Interviewer: The target is Activator of Hsp90 ATPase homologue 1/2-like C-terminal domain-containing protein, from Stappiaceae, possibly one domain of it: MSAVQIDLAKECQAPAEHLWDILVSPRLWWGEGVVLDPVSGGRFFEPWKDAAGEHHTHGRVLEIQAPNFLLLKWWDEGWSFETEVSFQISALKAGSHIRLVHSGWQAAPEAEQRDLIAAHRQGWSYHLENLVTFAGKN

The starting binder is a 118-residue nanobody: QLQLVESGGGLVQAGGSLRLSCTASGSPDLMGWFRQGPGKEREFVASILLLLDRTYYADSVKGRFTISRDNAKNTLYLQMNSLKSEDTAVYYCAAAGKLLGGEVVVHWGKGTRVTVSS

This is the structural model for those sequences.
């Protein structure tokens, strides 16, 4: 499996429209300070902290097709590069499916790529679990 | 501390109706109903996303069940019509809100039993 992208998938019992409405309301599943304007060209913003201090993650809605697809440009303050995050929701016979792909890591400094990908995969696994738990995990 | 108290369960004939109630002690962002039938995993029934004032239903109950809320009483309702034997389950009220530090927590009631007899 390629280490160049993050590719995660989950299922939940909620209908696709329900999962979508939760997804685009990040204060519900991610954090109160997280902002997403769910329109083409809309802003994404996440303030966060670690032992080194306060940090900010930024994004921009590149494409949105409710209730199925969201594509974000994605970068942390201080990065010399940008990445992309996509969310794809599809209906199942009972419930819905979501796939998250975070790509573009080849633009990051080569020495940093492995650690950046690993950290973001862990973070996305945590957030995606919260998302599907909030929507009725199967 | 968010607390959820369900009521309204009971025995009902197939084709009948029943209304479940759930009173919340706080102000959750999302409330809903799940159910667990004999030998089955807990499954989604219906929800209200309070931020958007929108409702959602599992396909198996769409058109038969109606979820609603009384804002003044902070009470969630599930009106169940045209009941079938496969609706027999313990019904759980659920609400979602945040802990300190932003982690999402789902709170569950104790459940109320609904038995649909043929």
């Amino acid at each position: 499996m390629s280490a160049v992208q993050i590719d995660l998938a989950k299922e939940c019992q909620a209908p696709a429209e329900h999962l979508w409405d939760i997804l685009v309301s990040p204060r519900l599943w991610w954090g109160e300070g997280v902002v997403l304007d769910p329109v083409s060209g809309g802003r994404f913003f996440e303030p966060w902290k670690d032992a080194a201090g306060e940090h900010h993650t930024h994004g921009r809605v590149l494409e949105i097709q409710a209730p199925n697809f969201l594509l974000l440009k994605w970068w942390d303050e201080g990065w010399s590069f940008e990445t992309e995050v996509s969310f794809q929701i599809s209906a199942l016979k009972a419930g819905s499916h979501i796939r998250l792909v975070h790509s573009g890591w080849q633009a990051a400094p080569e020495a940093e790529q492995r650690d950046l990908i690993a950290a973001h995969r862990q973070g996305w696994s945590y957030h995606l679990e919260n998302l599907v738990t909030f929507a009725g995990k199967n | 501390q968010l607390q959820l108290v369900e009521s309204g369960g009971g025995l009902v004939q197939a084709g009948g109706s029943l209304r479940l109630s759930c009173t919340a002690s706080g102000s959750p962002d999302l409330m809903g109903w799940f159910r667990q039938g004999p030998g089955k995993e807990r499954e989604f029934v219906a929800s209200i996303l309070l931020l958007l004032d929108r409702t959602y239903y599992a396909d198996s109950v769409k058109g038969r069940f109606t979820i609603s809320r009384d804002n003044a009483k902070n009470t969630l309702y599930l009106q169940m019509n045209s009941l079938k034997s496969e609706d027999t389950a313990v019904y759980y009220c659920a609400a979602a809100g945040k802990l300190l530090g932003g982690e999402v927590v789902v709170h569950w009631g104790k459940g109320t039993r609904v038995t649909v007899s043929s």

Where does it sit?

Designer: Mainly against target helices, touching H18, D21, R27, L28 and T133, and on loop residues including Q13, P15 and F134. Numbering is sequential along each chain, without an antibody scheme. All binding effects here are estimated from modeled structures, with no experimental test.

Interviewer: Each mutant is compared with the parent sequence, the best so far. Take binder changes L30R and L52N. L30 rests on target H18 and F134, and L52 on D21.

Designer: Computed binding goes down sharply, and no reliable pose emerges. Arginine may fit poorly against those rings, but losing L52 could also matter.

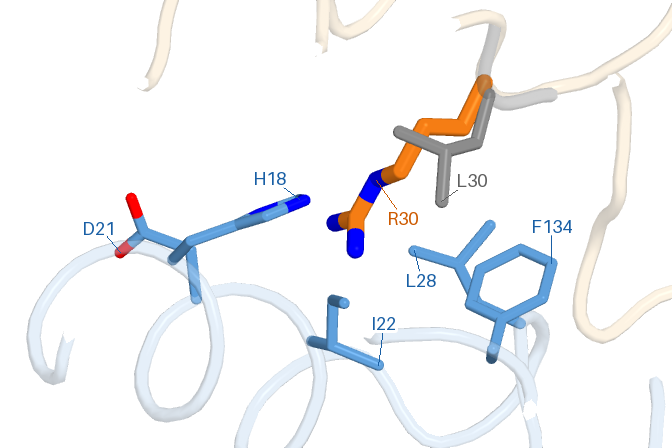
L30R overlaid on the parent pose near target H18 and F134, with the old side chain gray, the new orange and target residues blue. The close-ups each come from a single predicted structure, whose polar contacts are dashed; some don't hold up in repeat predictions, and the text doesn't count them.

Interviewer: What about K98H and E103F? K98 touches target L28 and hydrogen-bonds to the R27 backbone, while E103 grazes Y126.

Designer: Predicted affinity decreases greatly. The binder cannot be placed with confidence, so contacts offer no explanation.

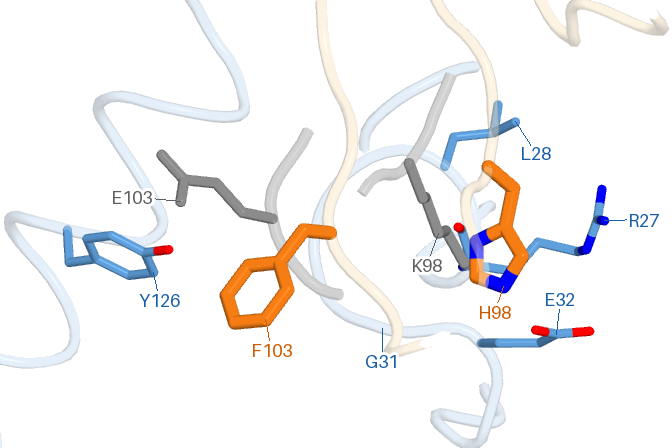
K98H and E103F overlaid on the parent pose near target R27, L28 and Y126.

Interviewer: And S47N with Y56F? S47 hydrogen-bonds to target H18. Y56 lies against E17, H18 and D21, hydrogen-bonding to D21.

Designer: This mutant badly underperforms in silico, with no dependable pose. Phenylalanine lacks the hydroxyl for that bond to D21, a plausible cost, though asparagine might also crowd H18.

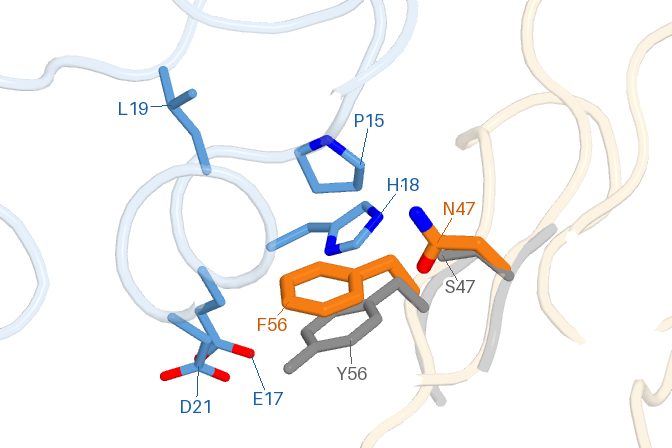
Y56F and S47N overlaid on the parent pose near target E17, H18 and D21.

Interviewer: How do K98L and G102Q fare? K98 contacts target R27 and L28, and G102 has no consistent partner.

Designer: Computed binding goes up, and both enter the parent sequence. L98 gives up the hydrogen bond but nestles against target L28, W29 and G31, while Q102 makes backbone hydrogen bonds to Y126 and N130. Leucine probably suits that nonpolar patch, although either change could supply the gain.

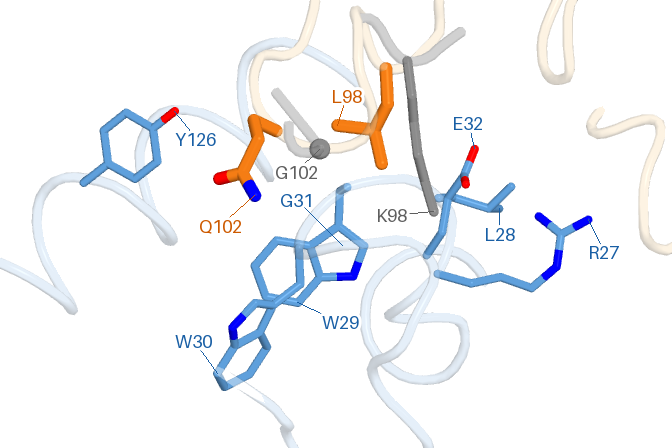
K98L and G102Q near target L28, W29, G31 and Y126.

Interviewer: Consider Y56I and G101S. Y56 spans target E17, H18 and D21, and G101 brushes W30, G31 and E32.

Designer: There is a large decrease in predicted affinity, and the pose is uncertain. Isoleucine offers neither ring nor hydroxyl, and serine might restrict a loop that needs glycine's flexibility.

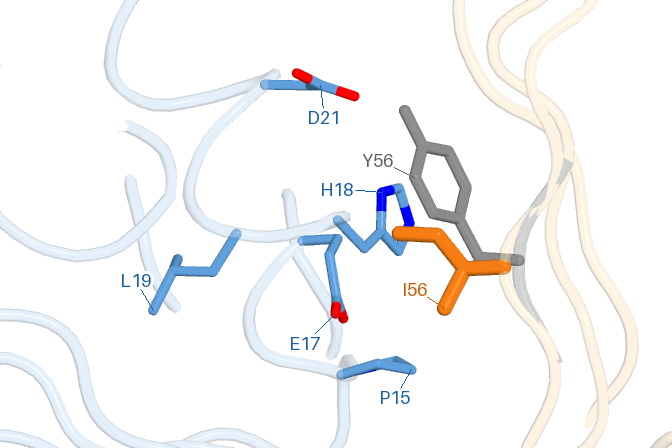
Y56I overlaid on the parent pose near target E17, H18 and D21.

Interviewer: What happens with G97R and L98V? G97 skims target F134, and L98 covers L28, W29 and G31.

Designer: Computed binding goes down steeply. R97 still only skims F134. V98 touches L28 and F134 but loses W29 and G31, perhaps because valine is shorter. Binder V104 also loses target W29 and T133, and new contacts from binder L100 and E103 apparently fail to compensate.

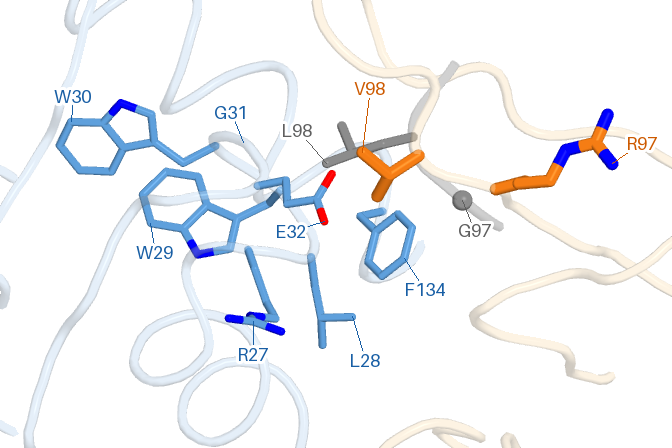
L98V and G97R near target L28, W29, G31 and F134.

Interviewer: And L51E with L99T? L51 leans on target L28, while L99 has no lasting contact.

Designer: The mutant outperforms in silico and becomes the parent sequence. E51 forms a salt bridge with target R27, T99 remains unengaged, and binder Q102 gains a hydrogen bond to the target's W30 backbone. Charge pairing is the likeliest benefit, though T99 could help indirectly.

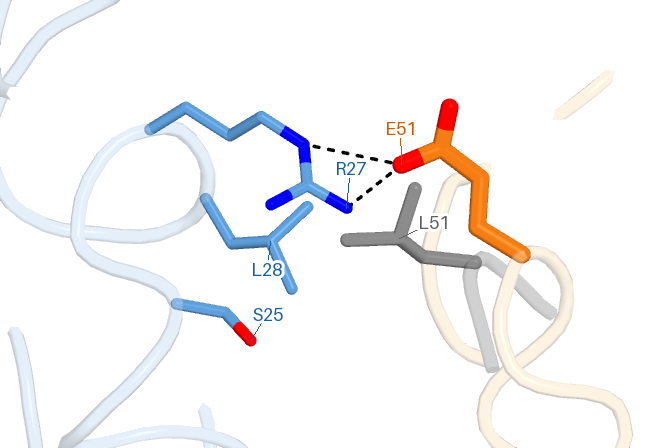
L51E near target S25, R27 and L28.

Interviewer: What of V104H and V106L? V104 sits against target W29, N130, T133 and F134, with a backbone hydrogen bond to N130. V106 touches T133.

Designer: Predicted affinity decreases sharply. H104 hydrogen-bonds to the target backbone at W29 and W30, and L106 adds F134, but the pose shifts. Despite some gains elsewhere, binder L30, A96 and L98 lose target H18, F134 and L28, respectively. The larger side chains may push the binder out of its seat.

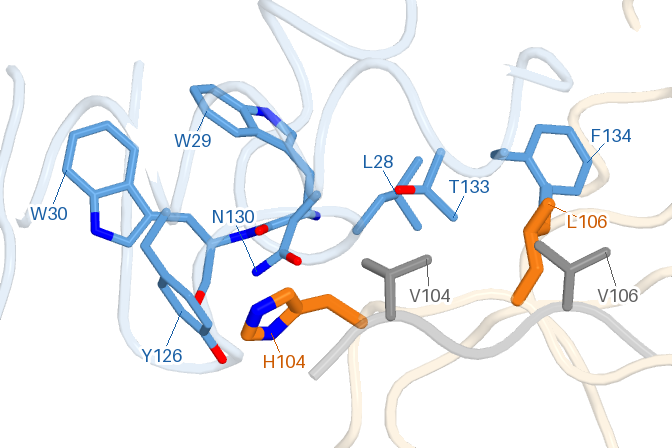
V104H and V106L near target W29, W30, N130, T133 and F134.

Interviewer: How about L49R and Y56H? L49 touches target D21, to which Y56 hydrogen-bonds while resting on E17 and H18.

Designer: The pair underperforms heavily in silico, leaving no trustworthy pose. Arginine near aspartate sounds attractive, but it may not fit here, and histidine may fall short of tyrosine's reach.

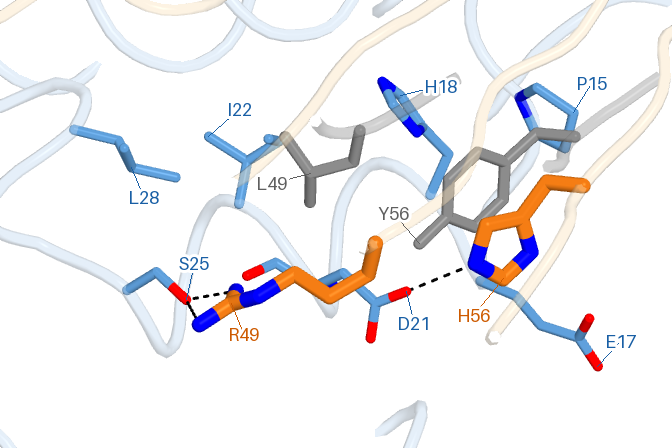
Y56H and L49R near target E17, H18 and D21.

Interviewer: Take G97D and L98N. G97 is in faint contact with target F134, and L98 lies on L28, W29 and G31.

Designer: Computed binding goes down. D97 hardly engages F134, N98 trades leucine's packing for a hydrogen bond to the L28 backbone, and binder Q102 loses its bond to target W30. A polar contact seems a poor substitute on this patch, though aspartate may share the blame.

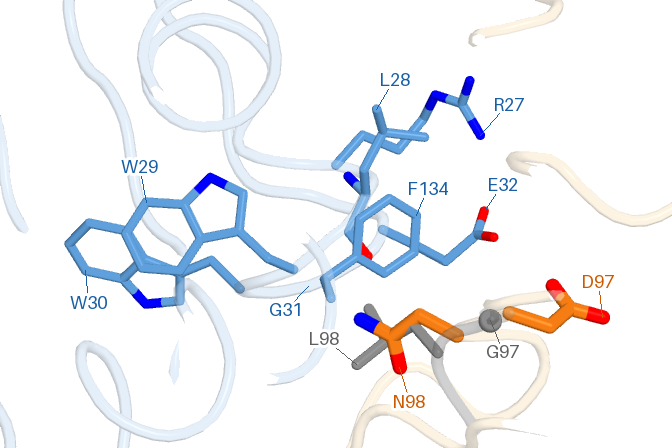
L98N and G97D near target L28, W29, W30 and F134.

Interviewer: And L30I with Q102N? L30 meets target H18 and F134. Q102 hydrogen-bonds to the W30 backbone and, through its own backbone, to Y126 and N130.

Designer: Predicted affinity is essentially unchanged, so the parent sequence stays. I30 keeps its partners and adds target I22. N102 loses W30 but retains the backbone bonds. Both may be tolerated, or a gain and a loss may cancel.

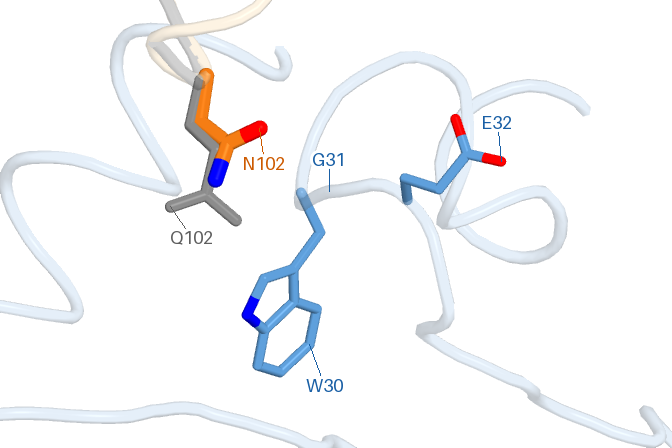
Q102N near target W30, G31 and E32.

Interviewer: What do L49I and L50I do? L49 rests on target D21, and L50 has no regular partner.

Designer: Predicted affinity increases, and both join the parent sequence. I49 still touches D21, and I50 remains free. Elsewhere, binder L30, F44 and V106 gain target I22, A14 and F134, respectively, while L30, F44 and S47 stop packing against H18. Branching closer to the backbone may subtly reseat the binder, but the changed residues' own contacts don't explain the gain.

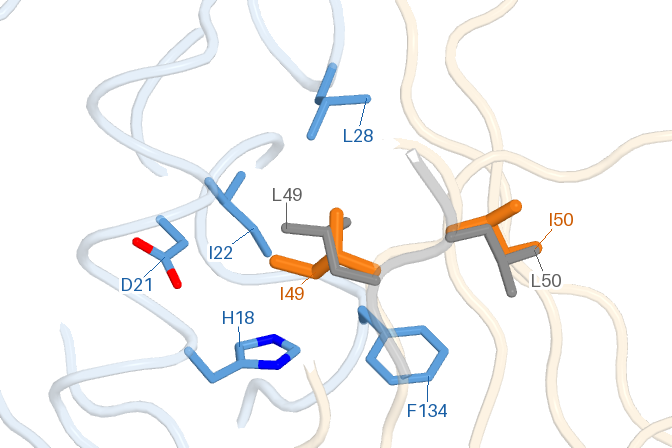
L49I and L50I near target H18, D21 and I22.

Interviewer: Consider R54F and A95I. R54 has a salt bridge to target D21, and A95 grazes F134.

Designer: Computed binding goes down a long way, without a credible pose. Phenylalanine cannot pair with the charge, which probably hurts, and isoleucine's bulk may disturb the nanobody itself.

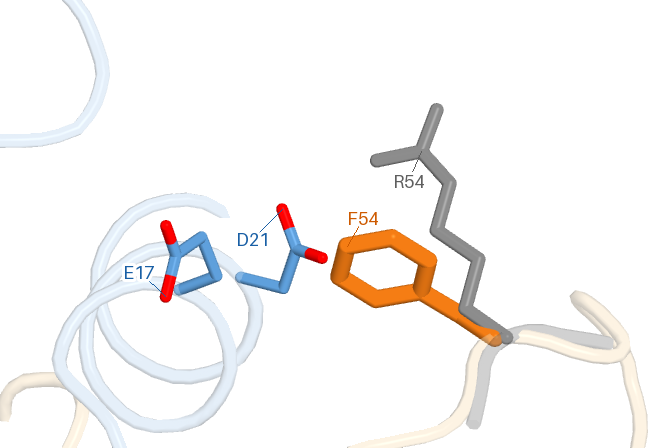
R54F overlaid on the parent pose near target E17 and D21.

Interviewer: How do I49N and Y56S fare? I49 touches target D21. Y56 covers P15, E17, H18 and D21, with its hydrogen bond to D21.

Designer: They underperform by a wide margin in silico, and placement is unreliable. Small polar side chains presumably surrender too much packing along this helix.

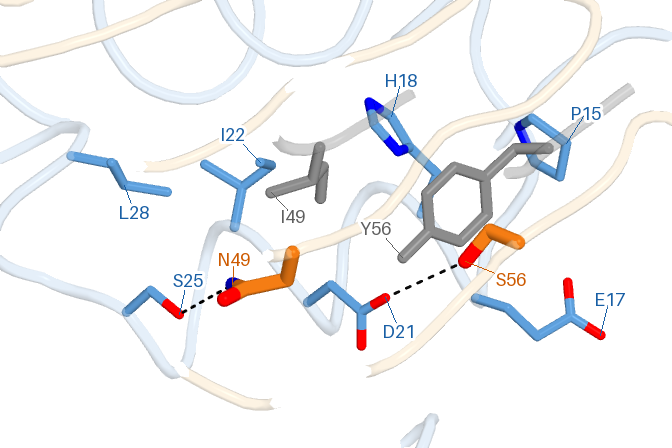
Y56S and I49N near target P15, E17, H18 and D21.

Interviewer: And G32D with R54Y? G32 brushes target F134, while R54 pairs with D21.

Designer: Predicted affinity decreases greatly, with no convincing pose. The cause could be the lost positive charge, an aspartate crowded in near F134, or both.

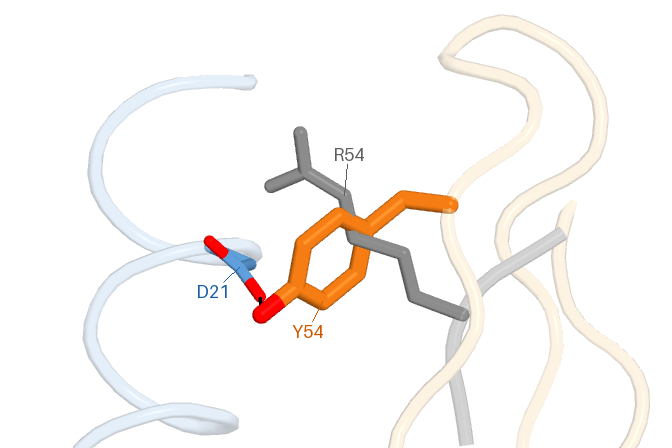
R54Y near target D21.

Interviewer: Which design comes out best?

Designer: The one carrying L49I, L50I, L51E, K98L, L99T and G102Q, which far outperforms the start in silico and has a confidently predicted interface: QLQLVESGGGLVQAGGSLRLSCTASGSPDLMGWFRQGPGKEREFVASIIIELDRTYYADSVKGRFTISRDNAKNTLYLQMNSLKSEDTAVYYCAAAGLTLGQEVVVHWGKGTRVTVSS

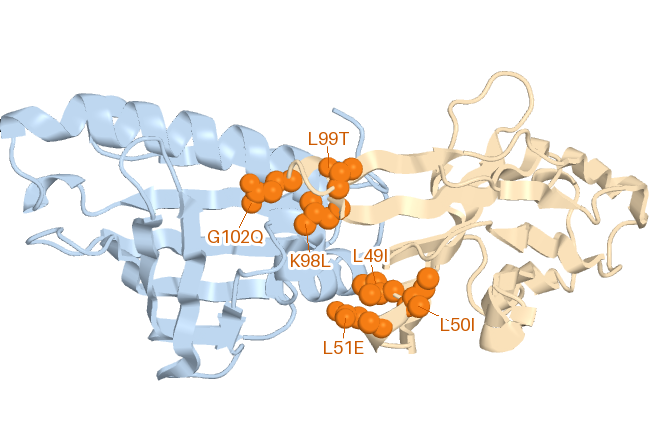
The final complex, with the target pale blue, the binder pale orange and side chains that differ from the start as orange spheres.

Interviewer: What does this target want from a binder?

Designer: Changes come in pairs, so individual preferences are inferences. Around target D21, the predictions favor tyrosine at binder position 56, arginine at 54 and aliphatic residues at 49 and 52. Glutamate at 51 complements target R27, and leucine at 98 suits L28 and W29.

Target F134 is surrounded by nonpolar binder residues, including F34, A96, V106 and either leucine or isoleucine at 30. Binder F44 holds the target's Q13 loop, and S47 hydrogen-bonds to H18. Backbone hydrogen bonds reach target Y126 and N130 from glutamine or asparagine at 102, and N130 from the compact V104.

The predictions argue against replacing binder Y56 or R54, shortening L98, enlarging 104 and 106 together, or placing charges near target F134 at binder positions 30, 32 or 97.